Q: The target is a GDSL-type esterase/lipase family protein from Streptococcus pyogenes.

Target sequence: MLEIVSEELRHYQEQKLIEYRNKNQLAPKGGIVFAGDSLIEFFPLKKAFGSCLPIINRGIAGIDSQWLLRHFSVQITDLEPKHIFLLIGCNDIGLGYDKCHIVKTIVELISQIRSHCVYSQIYLLSLLPVSNNPRYQKTIKIRTDAMIDA

Starting minibinder: PSFGERMARIAAAYQRFVAALRRVLSLIAKDYSGEGPPTDEELAAWDRAARELQKAYREFRRLKLGL

A model of the two together, with the target as the first chain:
Amino acid sequence: MLEIVSEELRHYQEQKLIEYRNKNQLAPKGGIVFAGDSLIEFFPLKKAFGSCLPIINRGIAGIDSQWLLRHFSVQITDLEPKHIFLLIGCNDIGLGYDKCHIVKTIVELISQIRSHCVYSQIYLLSLLPVSNNPRYQKTIKIRTDAMIDA
Amino acid sequence: PSFGERMARIAAAYQRFVAALRRVLSLIAKDYSGEGPPTDEELAAWDRAARELQKAYREFRRLKLGL
């Protein structure tokens, strides 16, 4: 049985997106963007890492990979980031998506981000074991190579 | 395991995740320092830190979510 995002949660997510669109107008370009769900939204970035690096939080509680595929411009690429931490996929499991669908969506999301942010380095943090998925194994290698080629 | 033991395991995993993320960010900081391209040793450190971050993240999320 698929879980369904409540009306209240959907409204919250839409309001956060509007908030981030407005914040983007003043945000510095070329920073370190963290995008994801509630783990990212509520992560105390300043307390944990200080203010020396241009770290930008764009987490939204409850979102899944399909949300990011629709809204990556506001949460990620409009910021023209040099580094992208992408922590998504947990809510996809709770919403009943199978592993193949989650992988396919995340791969498409990464493709879209790379087409808009050619020089960015992407750090995909994945819940899914990747030992039997050549795409994930290549993605992990590509992330390592992207860190080198940035 | 008791509730307290589970909470302690989650907290420890969270702290390891934060520590691993801090290590990756410290290596990223070179991109904002104006120094030249990374050395082979620095690239190896990035690779190790990225792998450890992935491992710590999965441990933390698995414990937090009960997977």

A: However plausible they seem, the structures and binding effects that follow are computed, not measured.

Q: The first trial makes two swaps in the binder's first helix, L21R + I28L. What happens?

A: The pair is predicted to destabilize the complex greatly, and no reliable binding mode emerges. In the reference, still the starting design, L21 sits among target F34, F43, F49 and F85, while I28 meets target I32, H83, F85 and Y123. Burying a charged arginine among phenylalanines is probably costly, though the swap at 28 may contribute.

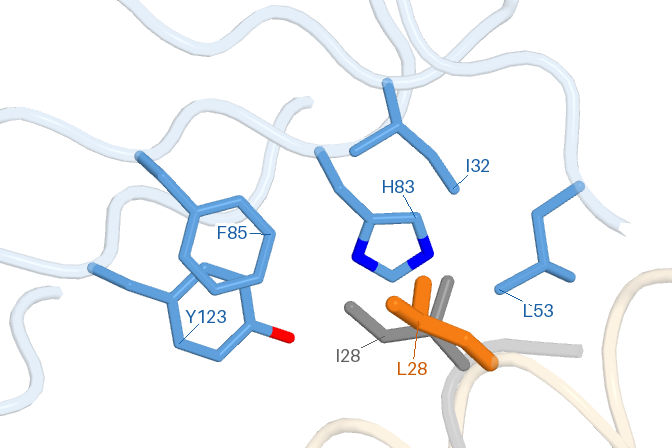
I28L near target I32, H83, F85 and Y123, with the old side chain gray, the new one orange and target residues blue. Each close-up shows one of several predicted models, with close polar atoms joined by dashes; the text follows the consensus of the predictions, so the two can differ.

Q: What about I28L + Y57K, with one swap in each helix?

A: This too is predicted to destabilize the complex severely, leaving the binder's placement uncertain. Y57 normally lies against target L39, L87, L125 and S126, a mostly greasy patch that may suit lysine poorly. Both trials so far include I28L, so that swap is also suspect.

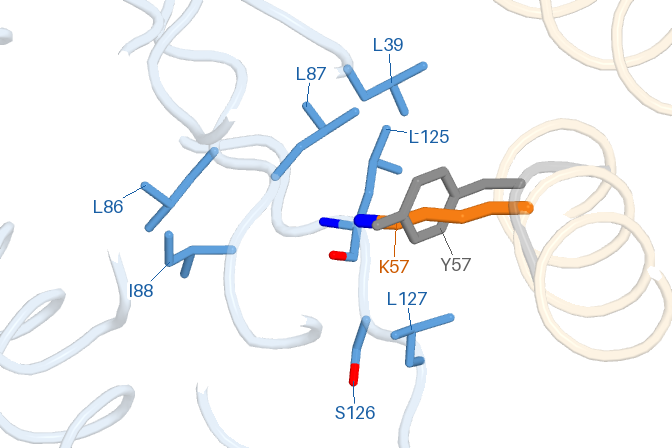
Y57K, overlaid on the earlier design's pose, near target L39, L87, L125 and S126.

Q: How does V18L + F60R fare?

A: A large destabilization is predicted, without a trustworthy model of the complex. In the reference, V18 touches target F43 and F49, and F60 rests on target L39. Leucine changes the shape of one hydrophobic contact and arginine brings charge to the other. Either could be responsible.

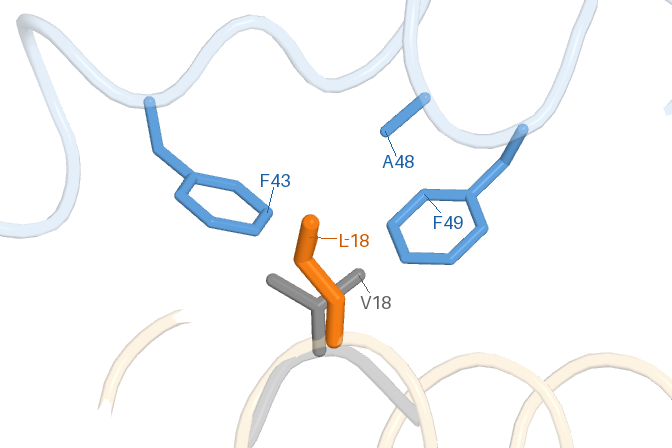
V18L beside target F43, A48 and F49.

Q: And Y32L + L53I?

A: These swaps are predicted to destabilize the complex sharply, with no dependable docking. Binder Y32 hydrogen-bonds to the backbone of target G30 and G31 and lies against target I32, P54 and H83. Leucine has no hydroxyl to make such bonds, a plausible cost. Binder L53, which touches target L125, changes shape at the same time.

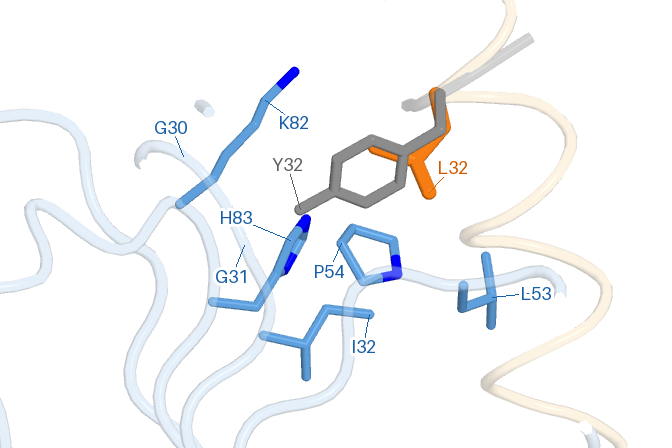
Y32L, overlaid on the earlier design's pose, near target G30, G31, I32, P54 and H83.

Q: What does L43M + L53E do in the second helix?

A: It is predicted to destabilize the complex heavily, and the binder finds no convincing position. Binder L43 has no lasting contact with the target, so the more direct explanation is that glutamate at 53 puts a charge where leucine met hydrophobic target L125. An effect of L43M on the binder's own fold remains possible.

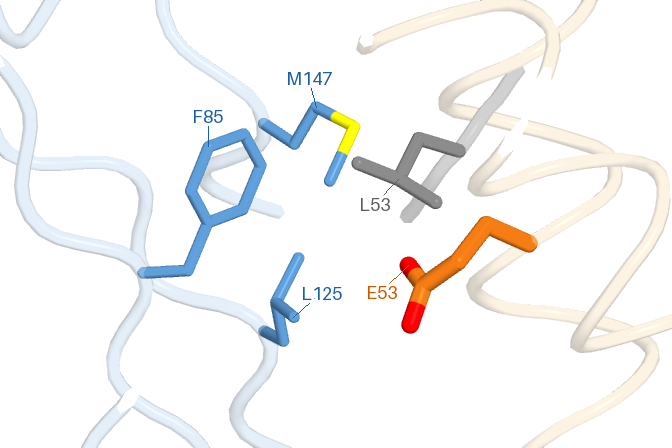
L53E near target F85, L125 and M147.

Q: Next is W46L + Y57S. What is the result?

A: Predicted stability is about unchanged, so the reference stays. The binder shifts, and residue 46 moves from target Q121 to I140, which binder D47 also reaches. Serine 57 gives up most of the tyrosine's packing but still touches target L125 and hydrogen-bonds to its backbone. Binder D31 loses its backbone hydrogen bond to target K82. Gains and losses may offset each other.

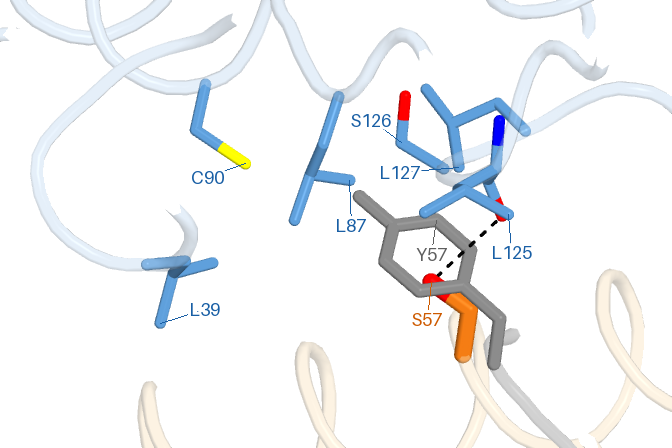
Y57S near target L39, L87, L125 and S126.

Q: What comes of L43E + Y57L?

A: The combination is predicted to destabilize the complex. Residue 43 still has no steady partner. Leucine 57 touches target L125, S126 and L127 but leaves L39 and L87, and it cannot offer serine's side-chain hydrogen bond. That may matter, as may the loss of binder V24's contact with target Y123.

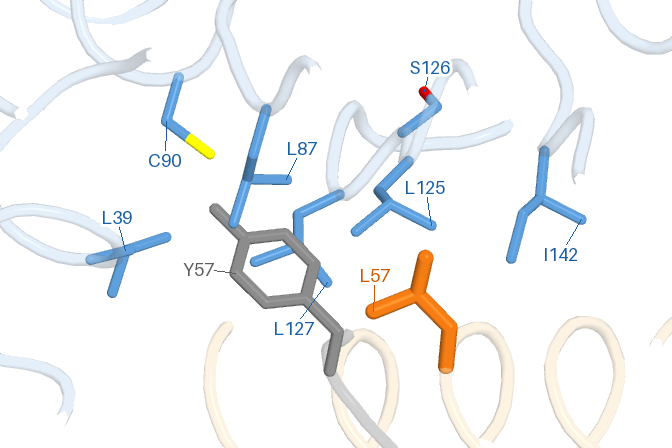
Y57L near target L39, L87, L125, S126 and L127.

Q: How about V18I + R51K?

A: The prediction is essentially neutral, and neither swap is kept. Isoleucine 18 meets target F43 and F49 just as valine does, perhaps because both branch close to the backbone. Binder residue 51 makes no regular target contact as either arginine or lysine.

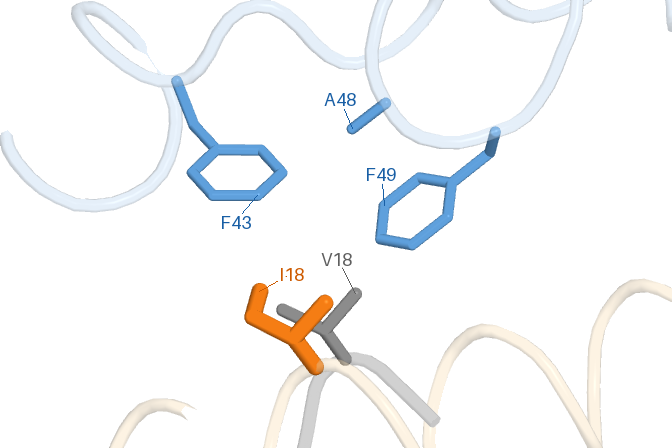
V18I beside target F43, A48 and F49.

Q: What is the outcome of W46R + R61L?

A: The pair is predicted to stabilize the complex greatly, and this design becomes the reference. Leucine 61 gives up arginine's salt bridge with target D37 and its contact with L39, but keeps target C90 and L127, nonpolar neighbors that plausibly prefer leucine. Arginine 46 only grazes target H83, whereas tryptophan lay on Q121.

Elsewhere, binder A50 reaches target Y123, and binder Y32 trades its hydrogen bond to target G30 for one to H83. Neither swap can be credited alone, but a salt bridge can evidently be given up within a favorable change.

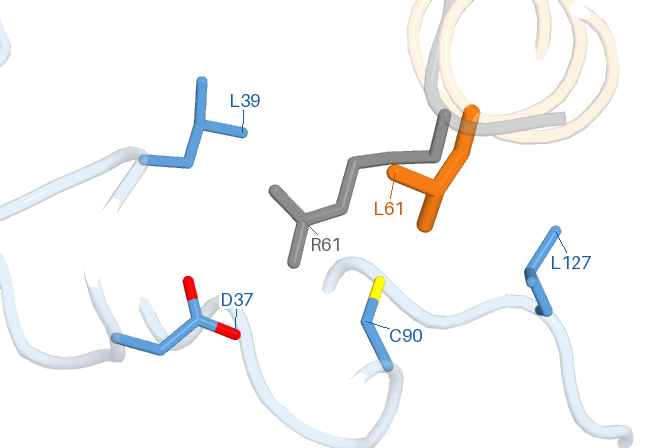
R61L near target D37, L39, C90 and L127.

Q: On that background, what does Y57R + R58K do?

A: It is predicted to destabilize the complex, so it is set aside. Arginine 57 hydrogen-bonds to the backbone of target L125 and lies along L125 to L127, but loses tyrosine's contacts with L39 and L87. Residue 58 leaves target L127 for D145. The backbone bond is apparently not enough, and abandoning L127 may hurt.

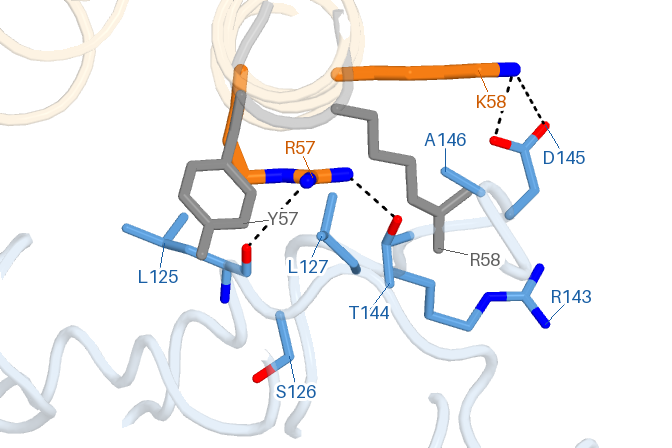
Y57R + R58K near target L125, S126, L127 and D145.

Q: And Y57S + R58N at the same positions?

A: These are predicted to stabilize the complex, and both join the reference. Serine 57 hydrogen-bonds to the backbone of target L125, while asparagine 58 stays on target L127. Binder F17 moves from target L39 to L125, L61 gains target S126, and K64 reaches target L39.

A small residue at 57 may let its neighbors settle against the target's loop. Still, Y57S was part of a neutral trial earlier, so the benefit may depend on R58N or the changed background.

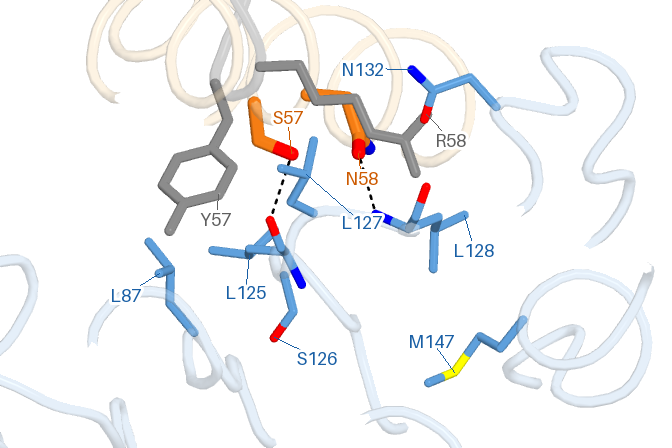
Y57S + R58N near target L87, L125, S126 and L127.

Q: What follows from I28M + N58T?

A: The complex is predicted to be destabilized. Methionine 28 keeps isoleucine's partners, target I32, H83 and F85, and adds Y123. However, residue 58 moves from target L127 to T144, and binder A29 loses target L53. As with lysine at 58, leaving L127 accompanies a setback, though methionine's flexibility could also contribute.

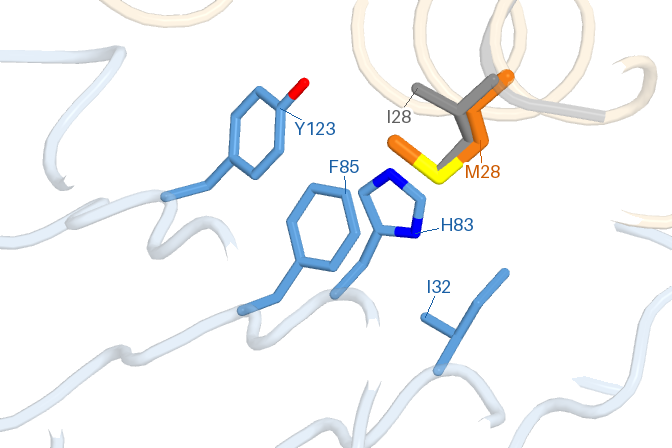
I28M near target I32, H83, F85 and Y123.

Q: What about R46T + L67R, which includes the binder's last residue?

A: That pair is predicted to destabilize the complex. Residue 46 exchanges a faint contact with target H83 for one with Y123, and residue 67 loses its light touch on target I93 and L127. The binder shifts, with Y32 regaining a hydrogen bond to target G30 while both D31 and Y32 lose interactions with target K82. The swapped residues' own contacts are too marginal to explain much.

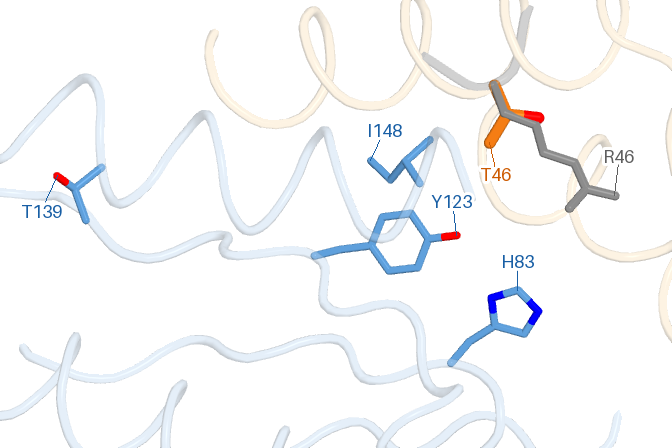
R46T near target H83 and Y123.

Q: How does V18Y + I28Q turn out?

A: A major destabilization is predicted. Tyrosine 18 spreads from target F43 onto A48 and F49. Glutamine 28 keeps target H83 and F85 and hydrogen-bonds to Y123, but loses I32. Binder A29, L53 and S57 also lose packing against the target. Extra bulk at 18 or a polar amide in the greasy site at 28 may disturb the fit of both helices.

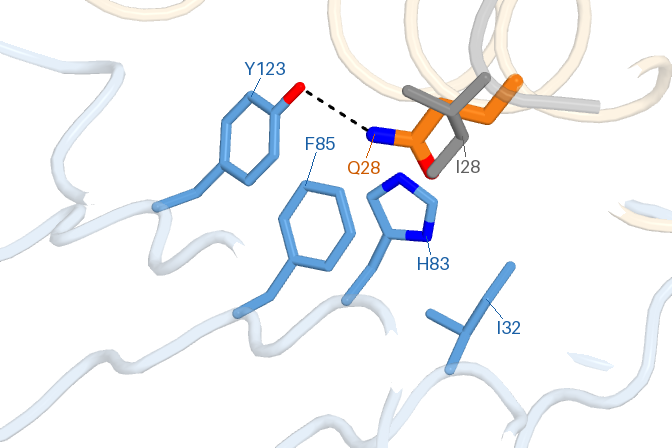
I28Q near target I32, H83, F85 and Y123.

Q: What is the effect of R48L + R62T?

A: Predicted stability hardly moves, and the reference stands. Binder residue 48 has no consistent target contact either way, while threonine 62 only brushes target L127, where arginine rested. Binder Q54 gains a hydrogen bond to the backbone of target S126, and D31 loses its bond to target K82. Both swapped positions seem peripheral.

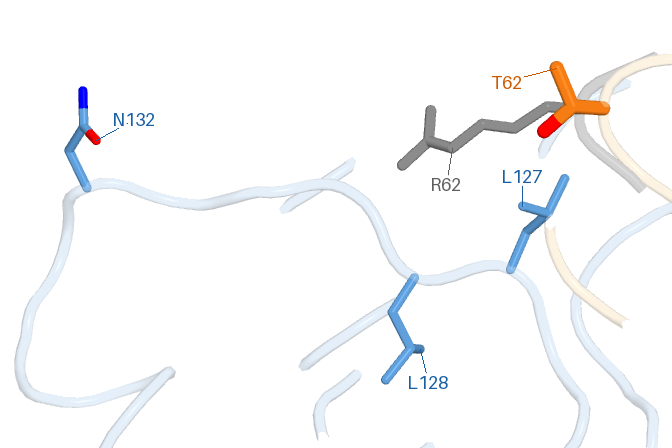
R62T near target L127, L128 and N132.

Q: And L43A + S57E?

A: They are predicted to destabilize the complex markedly. Residue 43 still lacks a steady contact. Glutamate 57 touches target L125 and S126, and the backbone hydrogen bond moves from L125 to S126. The binder shifts, separating its F17 from target L125, its L25 from target F34 and its N58 from target L127. A longer, charged side chain probably fits poorly here, although L43A may share the blame.

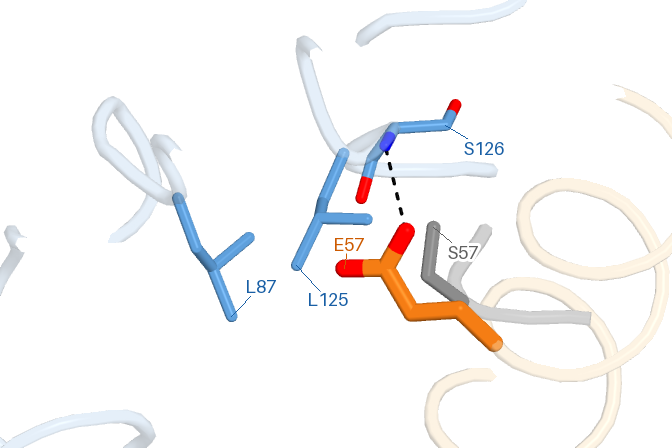
S57E near target L87, L125 and S126.

Q: Which design is best overall?

A: The one carrying W46R + Y57S + R58N + R61L. It is predicted to form a much more stable complex than the starting design, with a confidently modelled interface.

Final sequence: PSFGERMARIAAAYQRFVAALRRVLSLIAKDYSGEGPPTDEELAARDRAARELQKASNEFLRLKLGL

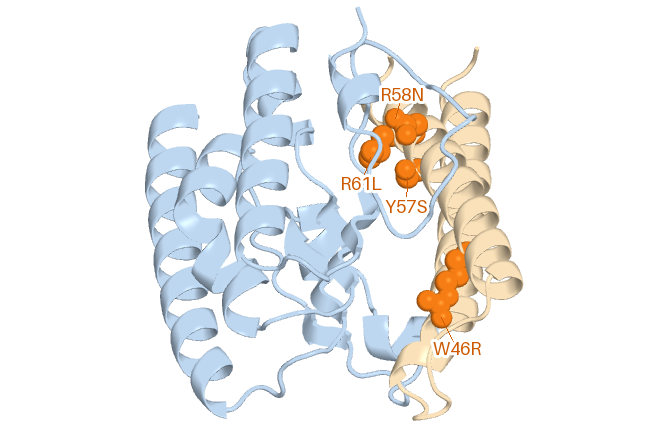
The whole final complex, with the target pale blue, the binder pale orange and side chains that differ from the start as orange spheres.

Q: What does this target want from a binder?

A: The predictions favor a hydrophobic first helix. Binder L21, V24, L25 and I28 cover a surface built from target strand residues I32, F34, I55, F85 and Y123, together with F43 and F49. Binder Y14 and a valine or isoleucine at 18 also meet target F43. Hydrogen bonds secure the edges, from binder R22 to target A48, D31 to target K82 and H83, and Y32 to target G31 and H83.

On the second helix, they favor a close fit to the target's L125 to L127 loop: leucine at 53, a small serine at 57 bonding to the backbone, and a residue at 58, such as asparagine, that stays on L127. Leucine suits 61, against target L87, C90 and L127. Binder positions 48, 51 and 62 appear tolerant.

Because every swap comes paired, the cautions are inferences. The predictions disfavor charge at binder positions 21, 53, 57 and 60, leucine or tyrosine at 18, and replacing I28 or Y32. Every trial that alters binder L43 also fares worse, so a residue with no steady target contact is not necessarily free to change.